# Side-chain edits in a minibinder against an Algoriphagus lipocalin-like protein

The target is a lipocalin-like domain-containing protein from Algoriphagus: MKTKLLPLFALFFILFSCNDDDEISPNAKIEGKYRYNSEGNMSWIDKTFNFVDVMEFKSDGTVTGESYTTDLGSDTILGYRGYFSGSYTIIEGKVTITYSKSYHMGVEDVNYIPKEELIQSQEEGYTSDYVNSEDYSQLSFICPSNAYCTFLPVYVKVN

The starting design is a minibinder of 89 residues: MASRAFPGSGPWPPIVIWIEEDSITAYLEPFRPEAGTIPVEDVESADDLIDKIEDILDDIVERYGVDNVDELLEDFREQVYEQEAAAAQ

Backbone model:
Amino acid sequence: MKTKLLPLFALFFILFSCNDDDEISPNAKIEGKYRYNSEGNMSWIDKTFNFVDVMEFKSDGTVTGESYTTDLGSDTILGYRGYFSGSYTIIEGKVTITYSKSYHMGVEDVNYIPKEELIQSQEEGYTSDYVNSEDYSQLSFICPSNAYCTFLPVYVKVN
Amino acid sequence: MASRAFPGSGPWPPIVIWIEEDSITAYLEPFRPEAGTIPVEDVESADDLIDKIEDILDDIVERYGVDNVDELLEDFREQVYEQEAAAAQ
Repeated sequence: MKTKLLPLFALFFILFSCNDDDEISPNAKIEGKYRYNSEGNMSWIDKTFNFVDVMEFKSDGTVTGESYTTDLGSDTILGYRGYFSGSYTIIEGKVTITYSKSYHMGVEDVNYIPKEELIQSQEEGYTSDYVNSEDYSQLSFICPSNAYCTFLPVYVKVN
Repeated sequence: MASRAFPGSGPWPPIVIWIEEDSITAYLEPFRPEAGTIPVEDVESADDLIDKIEDILDDIVERYGVDNVDELLEDFREQVYEQEAAAAQ
């Protein structure tokens, strides 16, 4: 077994080239969609909703995100709370997102609005940091140094 | 001040109170619909800083329906008073 399989494995490695493994950029490893779900209600209506936050990382260094609302147990999008586009870099497992455009709700006491009614944030080019788990299955928000944060969302890769 | 993070179940991404050399900023991640910034030179006392931060957070809570700010404010207040006491040495 070892004598015959080892040469085949060596040839297999040569043919498939570990070049991707040796030169795989972190961008190729993070590529895909990450999702965070929470339950809540931002209005006076006595009803609980599901809030879905998704970030999609592209290997070209761009990232987009959406926050949308569904009924509990449903995949039907009722509307949106925000979306963004930007870029990212990865250094030693730390993912830094730079937001070039972001949009949010400009109204109070609602759980969602139509996406086209979201208003653009006036702040541009701000950043946030996440840490990617070793198997790339999770992204955890990092509270900035010298900062206080309410919670730390953990996004799960779903592709 | 040391960074602090609180587990929560809020309907929004985290509220961040970020303390820099010349300013203190409170905002929502990642969409930052509005950031409130307090120049450090405008802060008259620990109580004044807490009042200013509370005003910014009240606007965020009212406009975006964010909860869990009470625990954040309580911990922030404790840290601000701890820093005030240390500076009095």

The site has two main parts. Along target residues N146 to T150, the binder's first strand and N-terminal loop make backbone hydrogen bonds, and its second helix lies against target Y148. Elsewhere, binder residues P30 to P33 cover a sheet surface that includes target G82, Y83, H104 and Y126.

Every structure here is predicted, and every outcome is inferred from those predictions without any measurement. Each mutant is made from, and compared with, the best design so far.

## 1. R32->N

R32->N is expected to reduce affinity. On the binder's third strand, arginine forms a salt bridge with target E123, lies against Y126 and hydrogen-bonds to the T127 backbone. Asparagine is neutral and probably too short to do the same, although the mutant cannot be placed reliably enough to tell. The starting design stays.

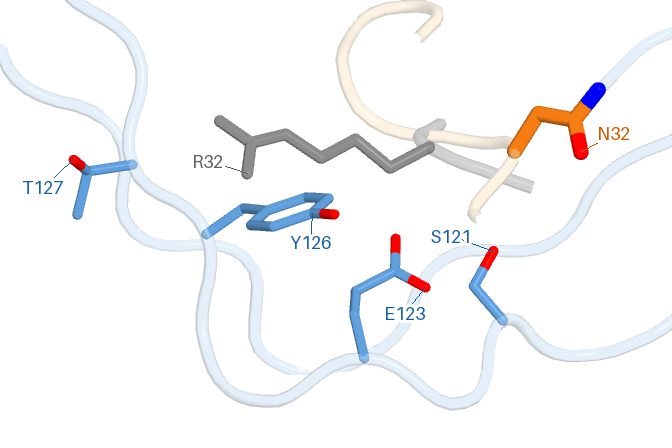
R32->N with target S121, E123, Y126 and T127, showing the old side chain in gray, the new one in orange and target residues in blue. These views use one predicted model apiece and draw its polar contacts as dashes; only those that persist from model to model count as bonds in the text.

## 2. E62->V

E62->V leaves predicted affinity about the same. The glutamate, on the binder's first helix, sits near the like charge of target E108, whereas valine only grazes E108 and D109. Removing an apparent repulsion brings no clear benefit here, and the edit is not kept.

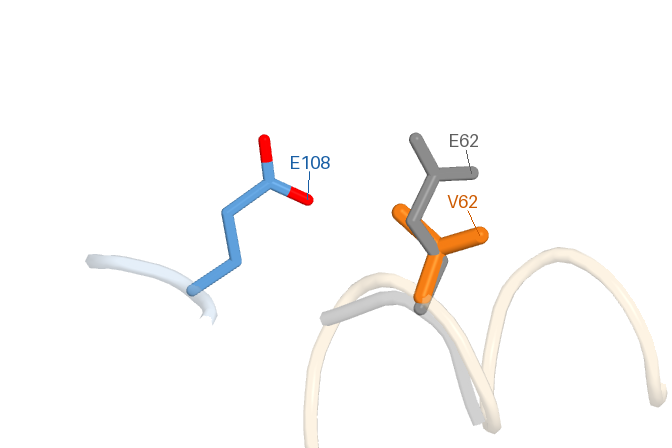
E62->V beside target E108.

## 3. I19->F

I19->F is expected to enhance affinity. This first-strand position keeps its backbone hydrogen bond to target N146 and its contact with Y148, and the ring now also rests against N146. The broader side chain plausibly covers more of this segment, although binder F6 loses a backbone bond to target T150. The edit is carried forward.

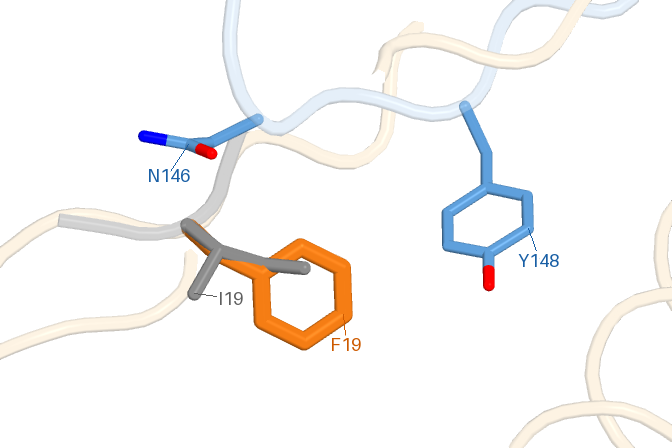
I19->F with target N146 and Y148.

## 4. A2->V/S3->W/P30->V/R32->E

Together, A2->V/S3->W/P30->V/R32->E are expected to reduce affinity greatly. Beforehand, binder A2 and S3 lie near target A147 and C143 respectively, P30 contacts target F84 and Y99, and R32 pairs with target E123. The mutant has no trustworthy placement. Reversing the charge beside E123 is a plausible cause, but the four effects cannot be separated, and none of the edits is kept.

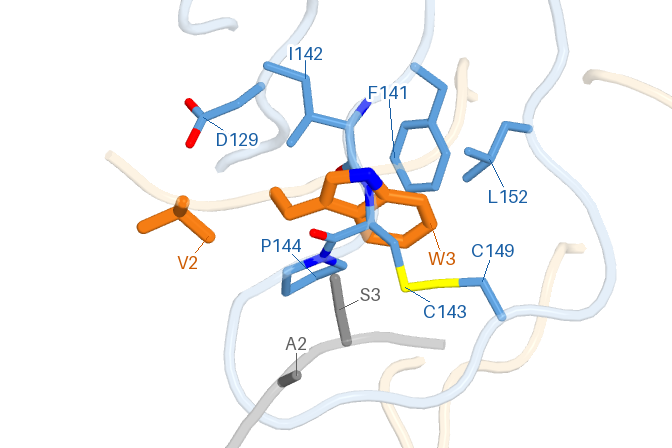
S3->W and A2->V laid onto the earlier design's pose, near target F141, C143, P144 and C149.

## 5. S3->D/W18->F/E29->D/P33->G

The mutant S3->D/W18->F/E29->D/P33->G is expected to reduce affinity. Binder position 3 loses target C143, position 29 loses F141 while still bonding to S128, and G33 scarcely reaches H104. Binder F18 retains contact with target A147 and adds P144. The binder also shifts, and its R4 loses backbone bonds to target A147 and C149. No single edit can be blamed, and the set is dropped.

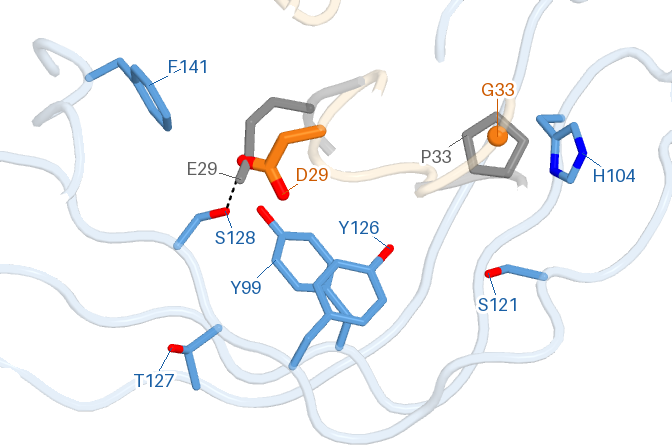
E29->D and P33->G with target residues including H104, S128 and F141.

## 6. P11->S

With P11->S, expected affinity is essentially unchanged. Proline in the binder's N-terminal loop contacts target G40 and F51, while serine only brushes target S38 and F151. The proline's contacts therefore seem to contribute little, but with nothing gained, P11 remains.

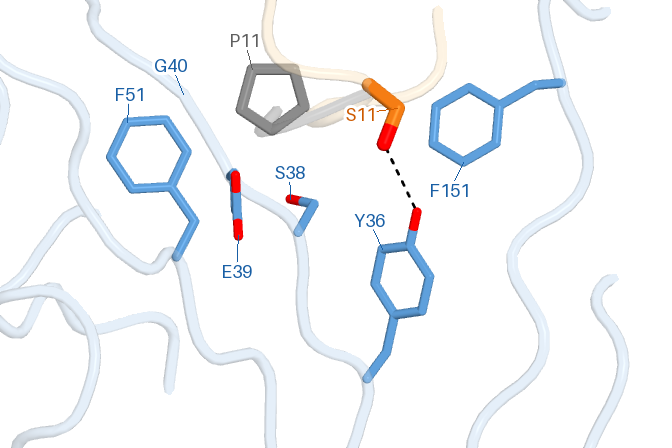
P11->S near target S38, G40, F51 and F151.

## 7. F31->V

F31->V is expected to reduce affinity. From a binder loop, the phenylalanine ring spans target S67, G82, Y83 and H104, of which valine reaches only G82 and H104. A glycine in a sheet often leaves a hollow that suits a flat ring, and valine is probably too small to fill it. F31 is retained.

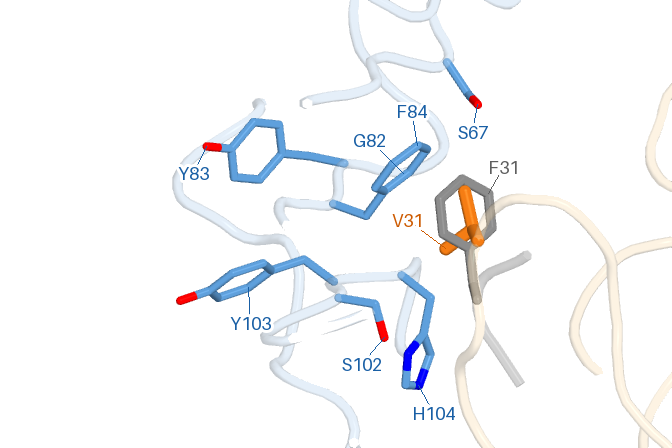
F31->V against target S67, G82, Y83 and H104.

## 8. L72->I

The conservative edit L72->I is expected to enhance affinity. On the binder's second helix, leucine contacts target Y148, C149 and T150. Isoleucine gives up C149, but its backbone gains a hydrogen bond to Y148. Elsewhere, binder I17 gains contact with target Y148 and binder W12 with target Y36 and D53, while binder P11 loses its contacts. Moving the side-chain branch may let the helix settle differently. The edit joins F19 in the best design so far.

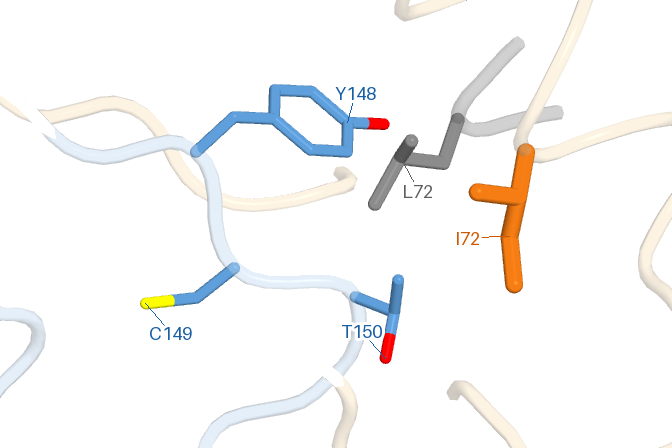
L72->I with target Y148, C149 and T150.

## 9. F76->W

F76->W is expected to reduce affinity. Either ring on the second helix contacts target Y148, but with tryptophan the neighboring binder D75 loses that contact, and binder M1 and F6 lose backbone bonds to target N146 and C149. The larger ring may disturb the fit more than new loop contacts with target Y36 can repay. It is not kept.

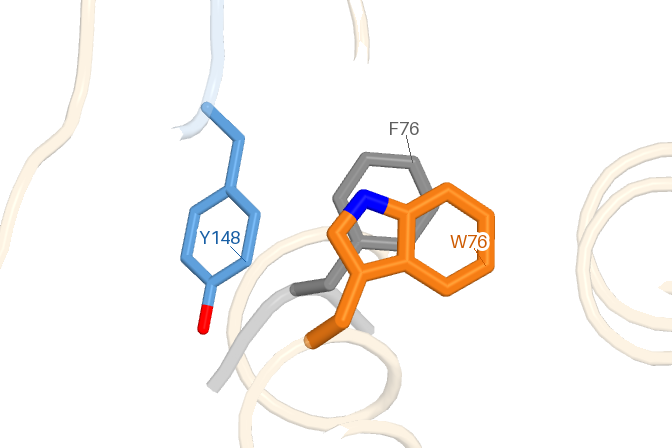
F76->W beside target Y148.

## 10. P33->I/V61->G/F76->Y/Q79->F

The combination P33->I/V61->G/F76->Y/Q79->F is expected to enhance affinity greatly. On the second helix, F79 lies against target Y148, which glutamine hardly reached, and Y76 preserves an aromatic contact with the same residue. Binder I33 meets target H104 as proline did, while position 61 has no consistent target contact before or after. Binder R63 also gains a salt bridge with target E108, though a few N-terminal contacts disappear.

Fuller enclosure of Y148 and a strand-favoring residue at position 33 are both reasonable explanations, but this mutant isolates neither. All four edits are carried forward.

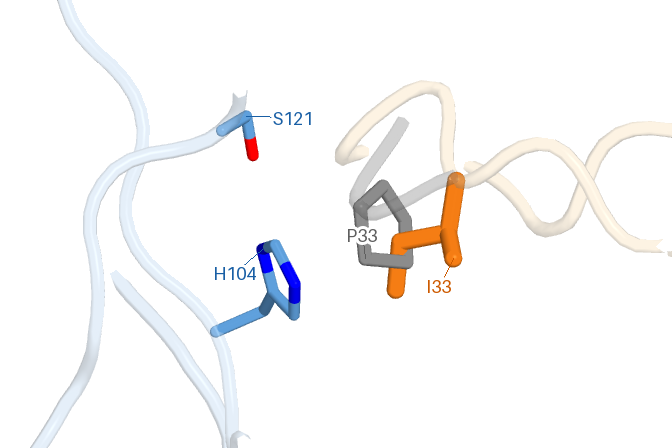
P33->I with target H104 and S121.

## 11. F31->T

F31->T is expected to reduce affinity sharply. The ring's broad contact with target S67, G82, Y83 and H104 dwindles to glancing contacts, and binder P30 loses its backbone hydrogen bond to target Y126. Threonine resembles valine in shape but is more polar, so it probably lacks both the reach and the nonpolar surface this patch favors. F31 stays.

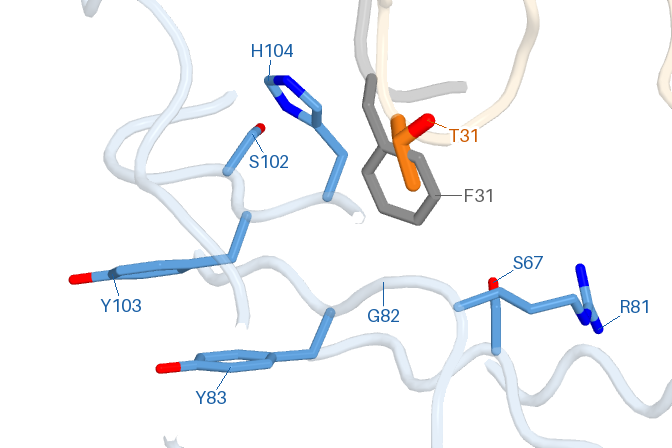
F31->T among target S67, G82, Y83, Y103 and H104.

## 12. A2->S/R4->L/F6->R/V16->T

A2->S/R4->L/F6->R/V16->T is expected to reduce affinity by a large margin. Binder positions 2 and 4 drift out of contact, and the backbone bonds from positions 4 and 6 to the target's A147 to C149 stretch vanish. On the first strand, V16 contacts target F141, P144 and C149, whereas threonine keeps only C149. Either the released loop or the polar group in a nonpolar patch could be responsible. The mutant is set aside, but it illustrates how side-chain edits can undo backbone pairing.

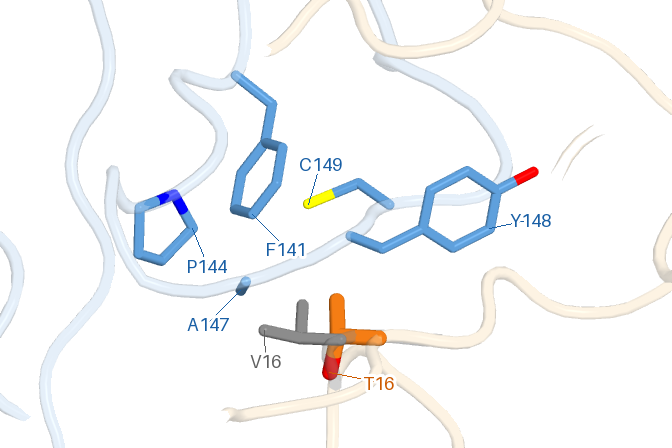
V16->T facing target F141, P144 and C149.

## 13. F31->S/G65->A/Y76->E/F79->W

The edits F31->S/G65->A/Y76->E/F79->W are expected to reduce affinity greatly. Binder S31 only skims target S102 and H104, and A65 loses a faint loop contact with target N41 and M42. Binder E76 still meets target Y148, but W79 no longer does. The binder shifts and loses backbone bonds from its R4 and F6. The single edits at position 31 make serine a likely contributor, although both parts of the site are disturbed. Nothing is carried forward.

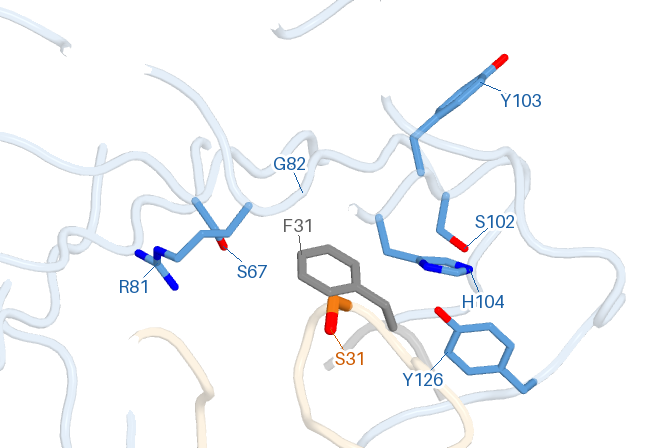
F31->S with target S67, G82, S102 and H104.

## 14. I33->N

I33->N is expected to reduce affinity. Both residues contact target H104, and contacts elsewhere are both gained and lost, so the contacts give no clear explanation. Isoleucine may offer the histidine ring a better nonpolar surface or better support the binder's third strand. I33 remains.

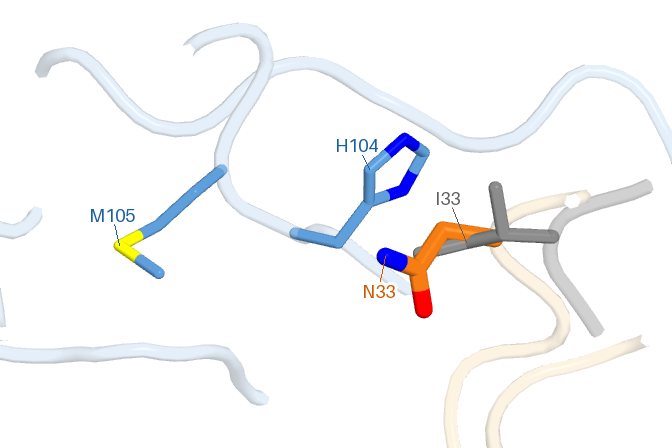
I33->N beside target H104 and M105.

## 15. F6->Y/Y27->Q/R32->G/Y76->F

As a group, F6->Y/Y27->Q/R32->G/Y76->F are expected to reduce affinity steeply. Binder positions 6 and 76 keep their contacts, and Q27 on the second strand now meets target Y126. Glycine at position 32, however, loses target E123 and T127 and retains only a trace of contact with Y126. Neighboring binder P30 and F31 also lose interactions. Loss of the arginine is the likeliest cause, in keeping with mutant 1, but it is not isolated here. The group is dropped.

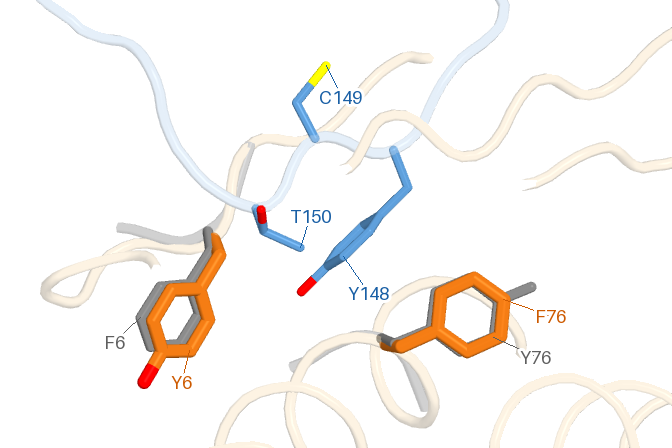
F6->Y and Y76->F with target Y148, C149 and T150.

## 16. F31->K

F31->K is expected to reduce affinity greatly. Lysine keeps contact with target G82 but loses S67, Y83 and H104, and it brings a positive charge close to target R81. Binder P30 and R32 also lose hydrogen bonds to target Y126 and T127. Length appears to be no substitute for a ring, and repulsion probably adds to the cost. Phenylalanine stays.

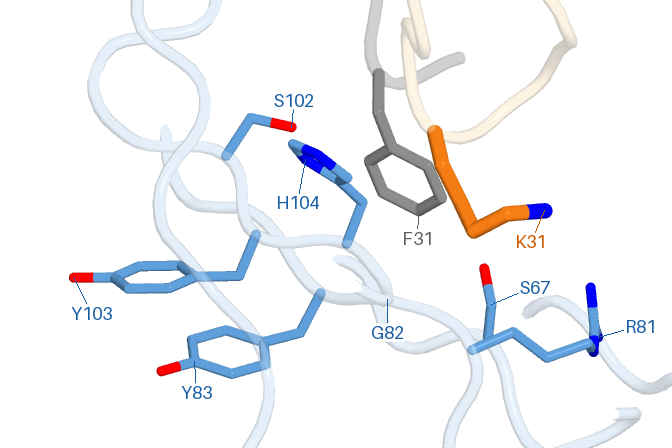
F31->K near target S67, R81, G82, Y83 and H104.

## 17. D75->L

The edit D75->L is expected to reduce affinity. Aspartate on the second helix hydrogen-bonds to target Y148. Leucine touches more residues, target N146, A147 and Y148, but its side chain cannot make that bond. The binder shifts, and its R4 loses backbone bonds to target A147 and C149. A directional polar contact may thus help position the binder in a way that added nonpolar surface does not. D75 is retained.

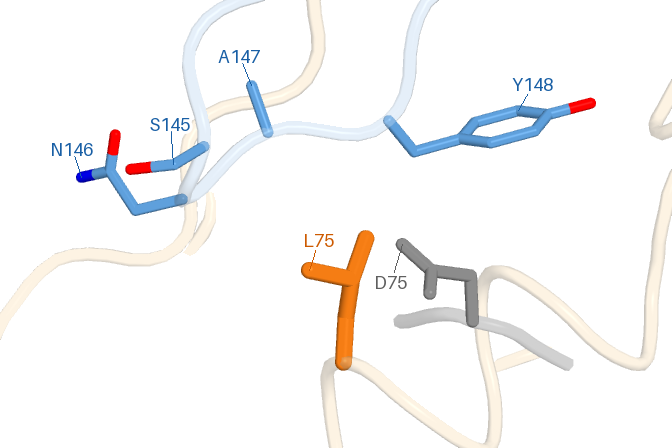
D75->L with the old binder laid onto the new pose, beside target S145, N146, A147 and Y148.

## 18. W18->L

W18->L is expected to reduce affinity. On the first strand, leucine keeps tryptophan's contact with target P144 and adds N146. New hydrogen bonds appear elsewhere, while binder R32 loses its bond to target T127, so the contacts do not readily explain the result. Aromatic rings often stack well against proline, which may favor tryptophan. The edit is not kept.

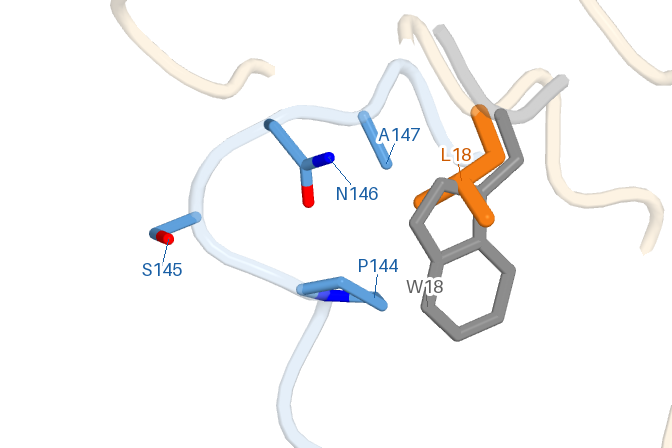
W18->L with target P144, S145, N146 and A147.

## The final design and what the target favors

The best design overall is mutant 10: MASRAFPGSGPWPPIVIWFEEDSITAYLEPFRIEAGTIPVEDVESADDLIDKIEDILDDIGERYGVDNVDEILEDYREFVYEQEAAAAQ

It carries I19->F/P33->I/V61->G/L72->I/F76->Y/Q79->F. Its interface is predicted with confidence, and its expected affinity is far higher than that of the starting design.

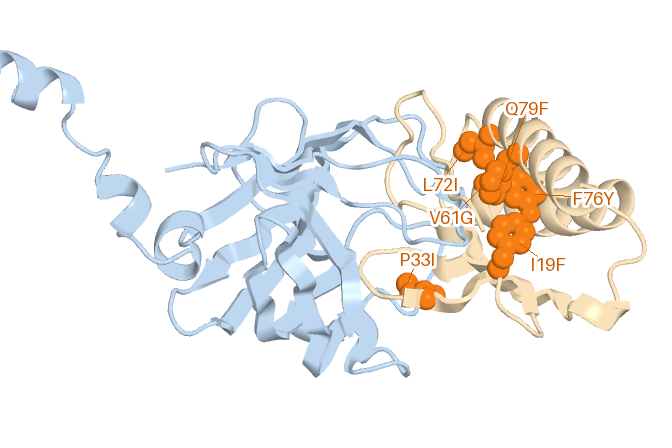
The final complex, with the target in pale blue, the binder in pale orange and side chains that differ from the start as orange spheres.

The predictions favor a binder that pairs its backbone with target N146 to T150, through first-strand positions 15, 17 and 19 and loop positions 4 and 6. Along that strand they prefer phenylalanine to isoleucine at 19 and tryptophan to leucine at 18. Around target Y148, they favor isoleucine at binder position 72 and a hydrogen-bonding aspartate at 75. Tyrosine at 76 and phenylalanine at 79 complete this cluster, though their support comes only from combined edits.

On the target's sheet, the predictions favor phenylalanine at binder position 31 over target G82, arginine at 32 beside target E123 and Y126, and a nonpolar residue such as isoleucine at 33 against target H104. They disfavor small, polar or positively charged replacements at 31, loss of the arginine at 32, leucine at 75 and tryptophan at 76. Edits that pull the N-terminal loop out of its backbone pairing are also best avoided, since they accompany lower predicted affinity even when new contacts form elsewhere.